The target is a YtkA-like domain-containing protein from Staphylococcaceae.

Target sequence: MGIIAGCSNEEEPAEMNHDHASEDEVRSLEVDLEVPETAASGETVEFTAHVHSNGEDVPDADSVMFEVLQGEESLEKIEAEHDENGNYTIEHAFDEAGTYTVISHVDAFQLHTMPQKDITVE

Starting nanobody, numbered sequentially along its chain: QVQLVESGGGMVQPGGSLRLSCAASGFYIRLYDLSWVRRAPGKGPEWVSTIMYDGSNKNYADSVKGRFTISRDNAKNTLYLQMNSLKPEDTALYYCAAGPSPMLFEHWGQGTQVTVSS

Modelled complex:
């Protein structure tokens, strides 16, 4: 049993709650998360979530929140406001070396997505 | 190695109950919304239920509402599906899946078979 494609199954449609590839206004919610791969301890870096839907920037997402974790431990949750062009950016500095996970929780159009990236701090 | 391993399937009479488990290893389920998906014989995949990363929201397909309960234990890295009042049409291979959103699965298991027959 394989992947259910990110929008819909291409074979026979099941009751996937997300359906895609139809002409009715199926909204997508896409987030390009930018997090540096590395940083020095104490260095200020930026996290950016570029929120877009069907090729259009989303300047009015219901919520954009960056969560910083180490392993399973949630260290910080930071709400972001829209800057411009669908970008939501925050600045952050890590005091301790280690590998952290940054998740961007984005709610829009009654959809939720939470892409993530790791950053190694030295 | 990232793994999701489903268990708890089996053969049960109509009206019976089963509890499915999905044990994750190699990653933390805390980082994902989690879903159950099923595939009945000769059919495509059918979404069953989703639970948000922190357990705060649960959604169900209409066909299982009131009979199935999704839950998660992030400390044990395990997802559950309590299935009550089972019907023959619930017969399927049940998979758990993890992804940044319910329809964007990055990890999924091999499935556990549920068979409901008299």
């Amino acid at each position: 049993m394989g992947i259910i494609a990110g929008c819909s199954n291409e074979e026979e449609p099941a009751e996937m709650n997300h359906d895609h590839a139809s002409e009715d206004e199926v909204r997508s919610l896409e987030v390009d998360l930018e997090v540096p791969e590395t940083a020095a301890s104490g260095e200020t870096v930026e996290f950016t979530a570029h929120v877009h839907s069907n090729g259009e920037d989303v300047p009015d997402a219901d919520s954009v929140m960056f969560e910083v974790l180490q392993g399973e431990e949630s260290l910080e949750k930071i709400e972001a406001e829209h800057d411009e062009n669908g970008n939501y950016t925050i600045e952050h500095a890590f005091d301790e070396a280690g590998t952290y996970t940054v998740i961007s929780h984005v709610d829009a159009f009654q959809l939720h997505t939470m892409p993530q990236k790791d950053i190694t701090v030295e | 190695q990232v793994q999701l391993v489903e268990s708890g399937g089996g053969m049960v009479q109509p009206g019976g109950s089963l509890r499915l488990s999905c044990a994750a290893s190699g990653f933390y389920i805390r980082l994902y919304d989690l879903s159950w998906v099923r595939r009945a014989p000769g059919k495509g995949p059918e979404w069953v239920s989703t639970i948000m990363y922190d357990g705060s929201n649960k959604n169900y397909a209409d066909s299982v509402k009131g009979r199935f309960t999704i839950s998660r234990d992030n400390a044990k890295n395990t997802l559950y599906l309590q299935m009550n009042s089972l019907k023959p049409e619930d017969t399927a291979l049940y998979y758990c899946a993890a992804g940044p959103s319910p329809m964007l699965f990055e990890h999924w298991g091999q499935g556990t078979q549920v068979t409901v027959s008299s």

Nothing here is measured in a lab: all structures and outcomes are computed predictions.

## Round 1: Tyr28 to Phe

Let's talk about Tyr28 to Phe, in the binder's CDR1 loop, where the tyrosine rests against the target's loop residues Gly71 and Glu72. The mutation makes little difference to predicted binding, so the starting design remains the baseline, our best design so far.

The pose shifts, but phenylalanine touches the same residues. In this design, the ring seems sufficient without its hydroxyl.

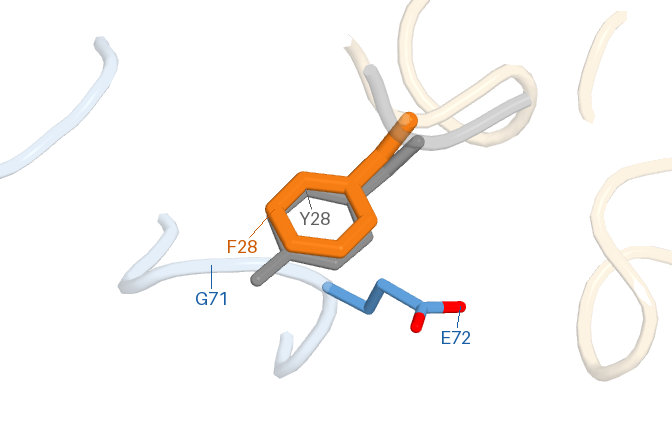
Tyr28 to Phe, with the old side chain in gray, the new one in orange, and target Gly71 and Glu72 in blue. Dashes in these pictures mark polar contacts in a single prediction; the text goes by what most predictions agree on, which may be fewer bonds.

## Round 2: Leu31 to Phe

Binder Leu31, also in CDR1, nestles against Leu69, Ile103 and Gln116 on the target's strands. In predicted binding, the Leu31 to Phe variant falls far short of the baseline.

No reliable pose emerges. Both side chains are hydrophobic, so the likely trouble is fitting a larger, rigid ring into leucine's space.

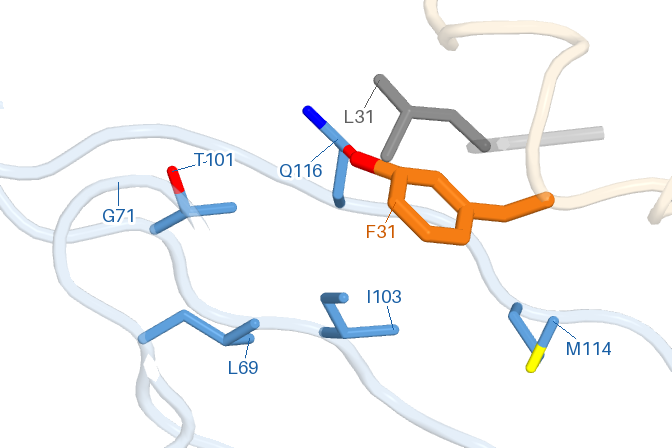
Leu31 to Phe, with target residues including Leu69, Ile103 and Gln116.

## Round 3: Met52 to Gln

Met52, in the binder's CDR2, lies against target His112. Judged against the baseline, the Met52 to Gln variant's predicted hold is much looser.

Its pose is too uncertain to interpret. Glutamine has a similar length to methionine, but its polar amide may be a poor substitute against the histidine ring.

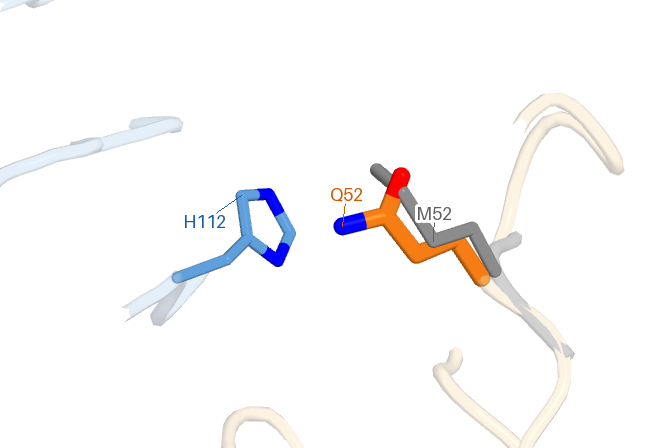
Met52 to Gln, laid onto the baseline's pose beside target His112.

## Round 4: Leu104 to Asn

Leu104, in the binder's CDR3, has no consistent contact with the target. Leu104 to Asn makes predicted binding stronger, and this variant becomes the baseline.

Asparagine has no consistent partner either, but the pose changes: binder Tyr53 now meets target His112, and binder Pro100 gains a backbone hydrogen bond to target Thr113. The benefit is probably indirect, perhaps arising from how CDR3 settles.

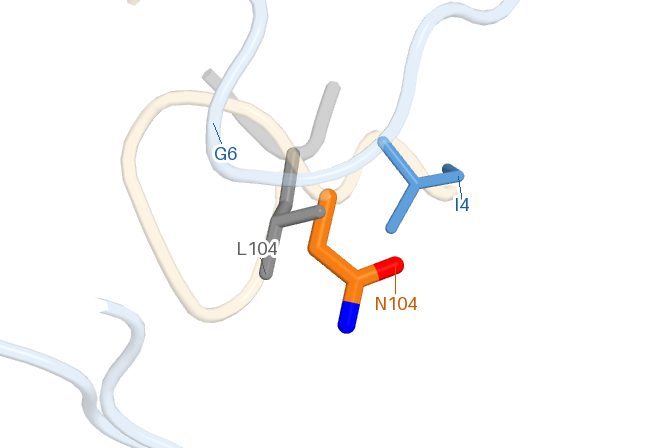
Leu104 to Asn, with target Ile4 and Gly6.

## Round 5: Tyr28 to Phe

With Asn104 in place, binder Tyr28 still leans on target Gly71 and Glu72. Tyr28 to Phe in this binder weakens predicted binding, so tyrosine stays.

The pose moves but the ring keeps both neighbors, so the contacts do not explain the loss. Compare round 1: the same mutation can fare differently in different backgrounds.

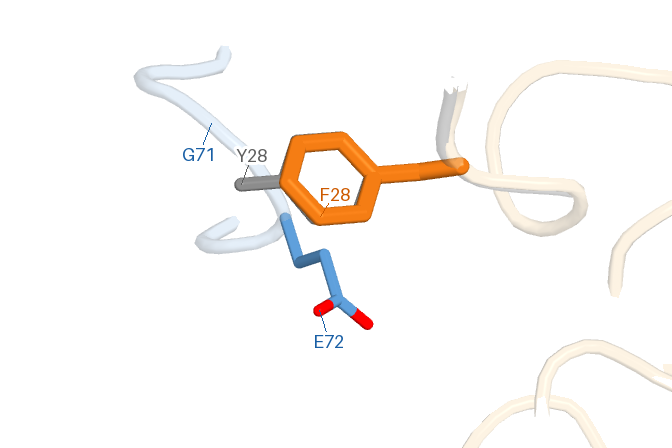
Tyr28 to Phe, beside target Gly71 and Glu72.

## Round 6: Tyr28 to Lys

Tyr28 to Lys replaces the binder's ring beside target Gly71 and Glu72 with a flexible, positive side chain. It seems to diminish predicted affinity and is set aside.

Lysine forms a salt bridge with Glu72 but leaves Gly71, while binder Leu31 loses target Leu69. The new charge pair apparently cannot make up for the lost packing.

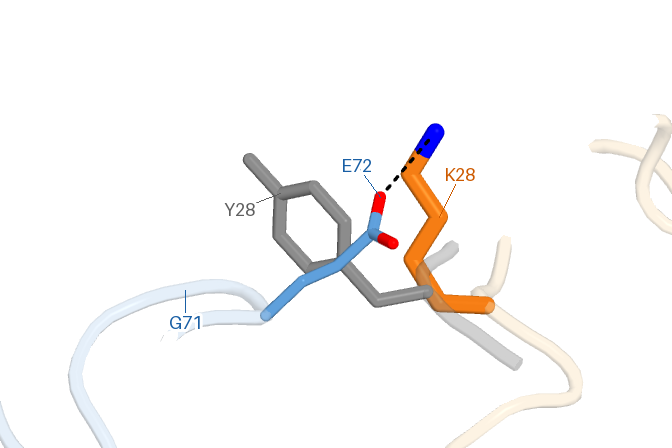
Tyr28 to Lys, beside target Gly71 and Glu72.

## Round 7: Tyr32 to Trp

Let's talk about Tyr32 to Trp, in CDR1, where the binder's tyrosine only grazes target Met114 and Gln116. It hurts predicted binding badly.

There is no trustworthy pose to inspect. Tryptophan may crowd the interface or distort the loop, since light contact need not mean spare room.

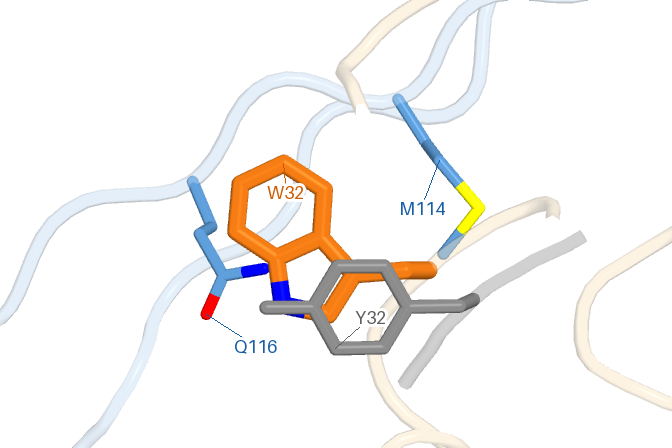
Tyr32 to Trp, with target Met114 and Gln116.

## Round 8: Pro100 to Gln

The backbone of binder Pro100, in CDR3, hydrogen-bonds to target Thr113 and to the backbone of target Met114. The Pro100 to Gln variant outperforms the baseline in predicted binding and replaces it.

Glutamine gives up the Thr113 bond, keeps the Met114 bond, and lies along target Met114, Pro115 and Gln116. Binder Pro102 also settles against target Leu111 and His112. This broader packing probably explains the gain.

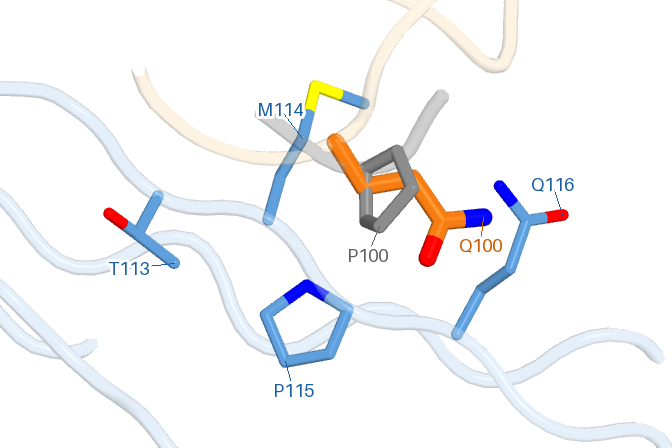
Pro100 to Gln, with target Thr113 through Gln116.

## Round 9: Met52 to Tyr

Met52 to Tyr puts an aromatic ring where the binder's methionine touches target His112. Judged against the baseline, the variant's modelled hold is firmer, so Tyr52 is carried forward with Asn104 and Gln100.

The pose adjusts, and His112 remains the partner. A flat ring plausibly offers histidine a better surface than either methionine or glutamine does.

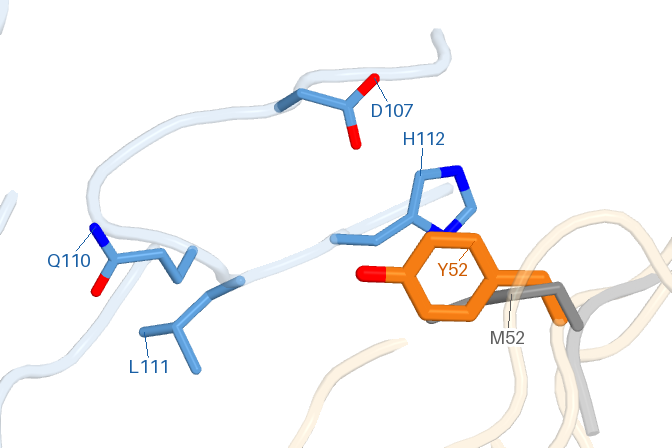
Met52 to Tyr, with target Asp107, Gln110, Leu111 and His112.

## Round 10: Gln100 to Asn

Binder Gln100 runs along target Met114, Pro115 and Gln116. Shortening it, Gln100 to Asn, leaves predicted binding about the same, and the baseline stands.

Asparagine loses Gln116 but keeps the other packing and the backbone bond to Met114. Binder framework residues Val37 and Pro45 pick up target Ile4. The shorter amide seems to preserve what matters.

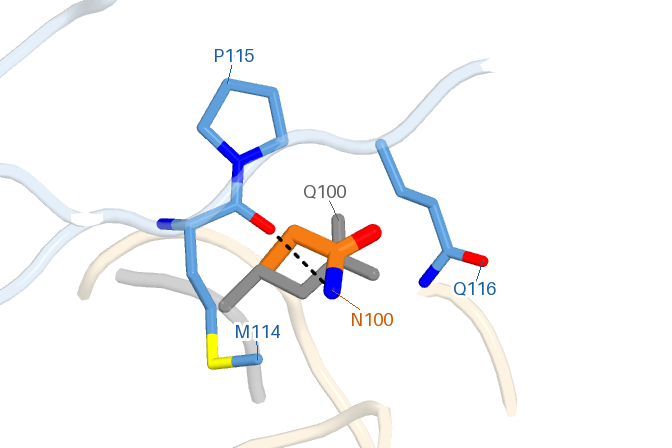
Gln100 to Asn, with target Met114, Pro115 and Gln116.

## Round 11: Arg30 to Tyr

Binder Arg30, in CDR1, forms a salt bridge with target Glu67, touches Glu72, and sits near the target's similarly charged Lys77. Arg30 to Tyr leaves computed binding much as it is, so arginine stays.

Tyrosine hydrogen-bonds to Glu67 and rests against it and target Leu69. Meanwhile, binder Tyr28 loses target Gly71, and binder Leu31 loses Leu69. The new contacts and the relief of charge repulsion may balance the losses.

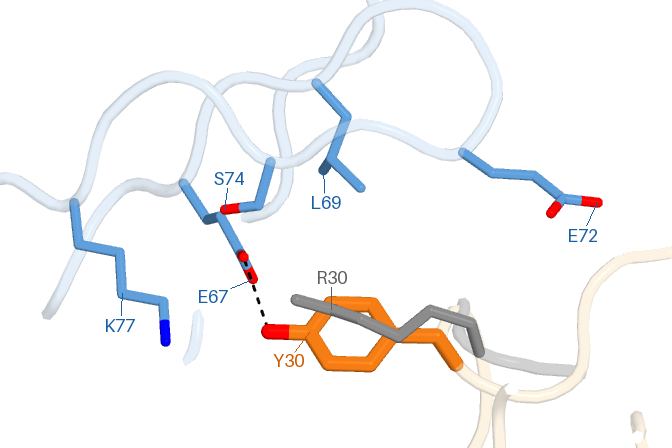
Arg30 to Tyr, with target residues including Glu67, Leu69 and Lys77.

## Round 12: Met103 to Tyr

Met103, in the binder's CDR3, just brushes target Gly6. Met103 to Tyr seems to leave predicted affinity intact, and the baseline is unchanged.

Tyrosine reaches target Val26, and binder Gln100 gains a hydrogen bond to target Gln116. Added contacts evidently do not guarantee a better prediction.

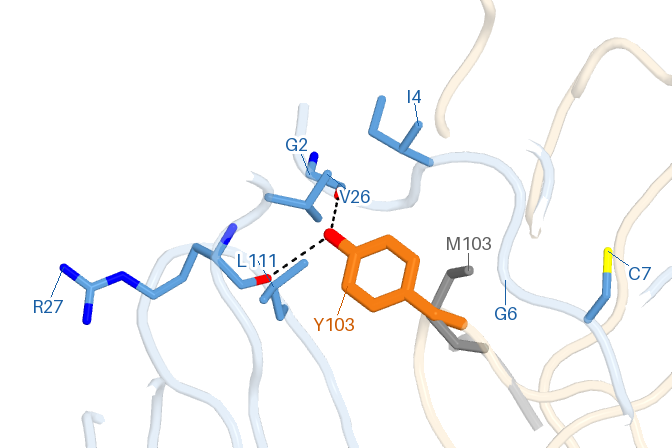
Met103 to Tyr, with target residues including Gly6 and Val26.

## Round 13: Tyr52 to Ala

Let's talk about Tyr52 to Ala, which removes the binder ring lying against target His112. It hurts predicted binding and is not kept.

Alanine makes no lasting contact with the target. Its methyl group is presumably too short to reach the histidine.

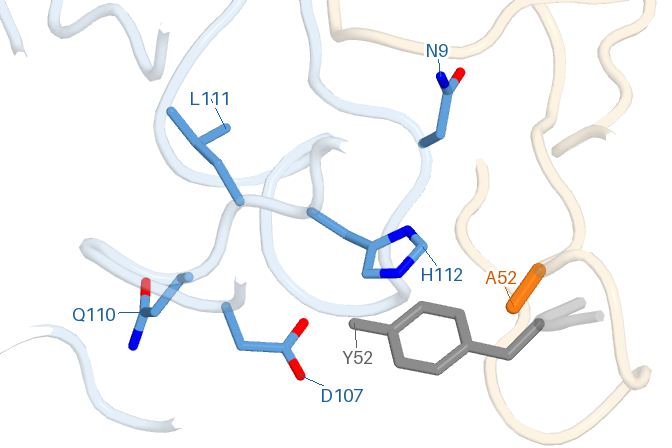
Tyr52 to Ala, with target residues including Leu111 and His112.

## Round 14: Gln100 to Trp

Gln100 to Trp adds bulk where the binder follows target Met114, Pro115 and Gln116. The variant underperforms the baseline in computed binding, so glutamine remains.

Tryptophan keeps those contacts and regains the backbone bond to target Thr113, but binder Leu31 loses Gln116. The large ring may fit only at CDR1's expense.

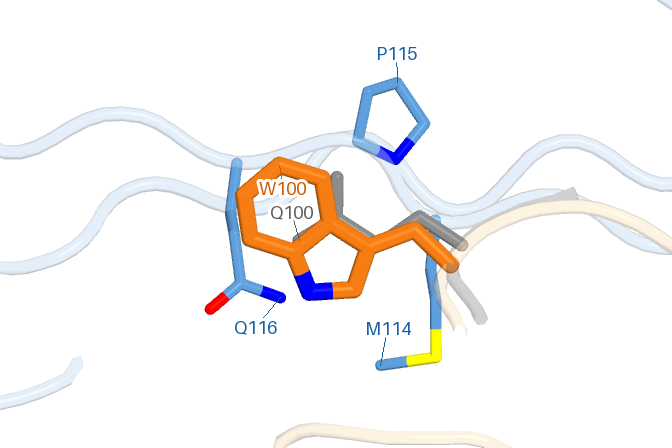
Gln100 to Trp, with target Met114, Pro115 and Gln116.

## Round 15: Tyr28 to Asn

Tyr28 to Asn puts a small amide where the binder's ring covers target Gly71 and Glu72. Against the baseline, the variant's predicted hold is looser.

Asparagine hydrogen-bonds to Glu72 but leaves Gly71. Binder Arg30 and Leu31 lose target Glu72 and Leu69, respectively, although new contacts form outside CDR1. As with lysine, a polar interaction seems unable to replace the ring.

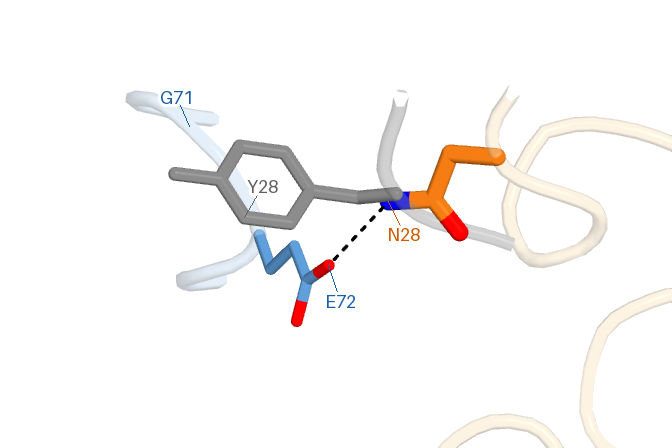
Tyr28 to Asn, beside target Gly71 and Glu72.

## Round 16: Arg30 to Lys

Arg30 to Lys keeps the positive charge of the binder residue that pairs with target Glu67. It makes predicted binding far weaker.

Lysine loses Glu67, touching target Glu72 and hydrogen-bonding to its backbone, while binder Leu31 loses target Gln116. Since neutral tyrosine is tolerated here, engaging Glu67 probably matters more than carrying a charge.

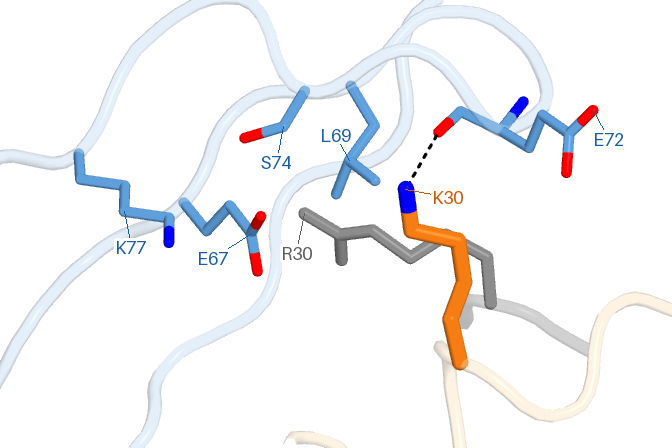
Arg30 to Lys, with target residues including Glu67, Glu72 and Lys77.

## What the predictions favor

The best design is the round 9 variant, combining Met52 to Tyr, Pro100 to Gln and Leu104 to Asn. Its predicted binding is far better than the starting design's, and its interface is confidently modelled.

Final sequence: QVQLVESGGGMVQPGGSLRLSCAASGFYIRLYDLSWVRRAPGKGPEWVSTIYYDGSNKNYADSVKGRFTISRDNAKNTLYLQMNSLKPEDTALYYCAAGQSPMNFEHWGQGTQVTVSS

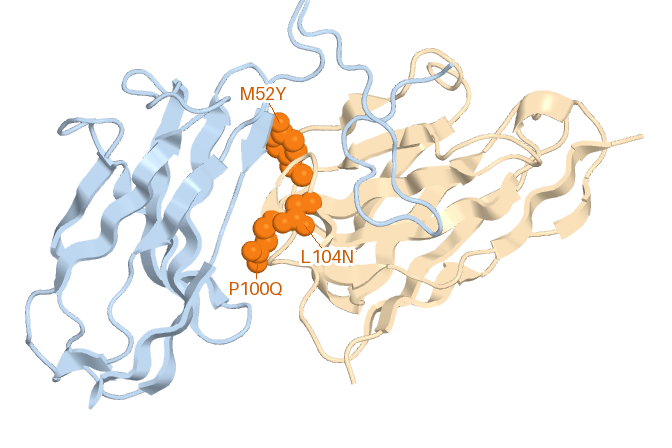
The final complex, with the target in pale blue, the binder in pale orange, and side chains that differ from the start as orange spheres.

The predictions favor a binder that covers the target from Leu111 to Gln116. Target His112 is a hub, met by binder Asp33, Tyr52, Tyr53 and Pro102, and an aromatic ring fares best at binder position 52. In CDR3, position 100 suits a modest amide, Gln or Asn, with its backbone bonded to target Met114. Asn is preferred to Leu at 104, while 103 accepts Met or Tyr.

In CDR1, they favor tyrosine at 28, leucine at 31, and a side chain at 30 that engages target Glu67, either Arg or Tyr. They argue against bulkier residues at binder positions 31 and 32, Trp at 100, Gln or Ala at 52, Lys at 30, and trading the ring at 28 for a salt bridge or hydrogen bond.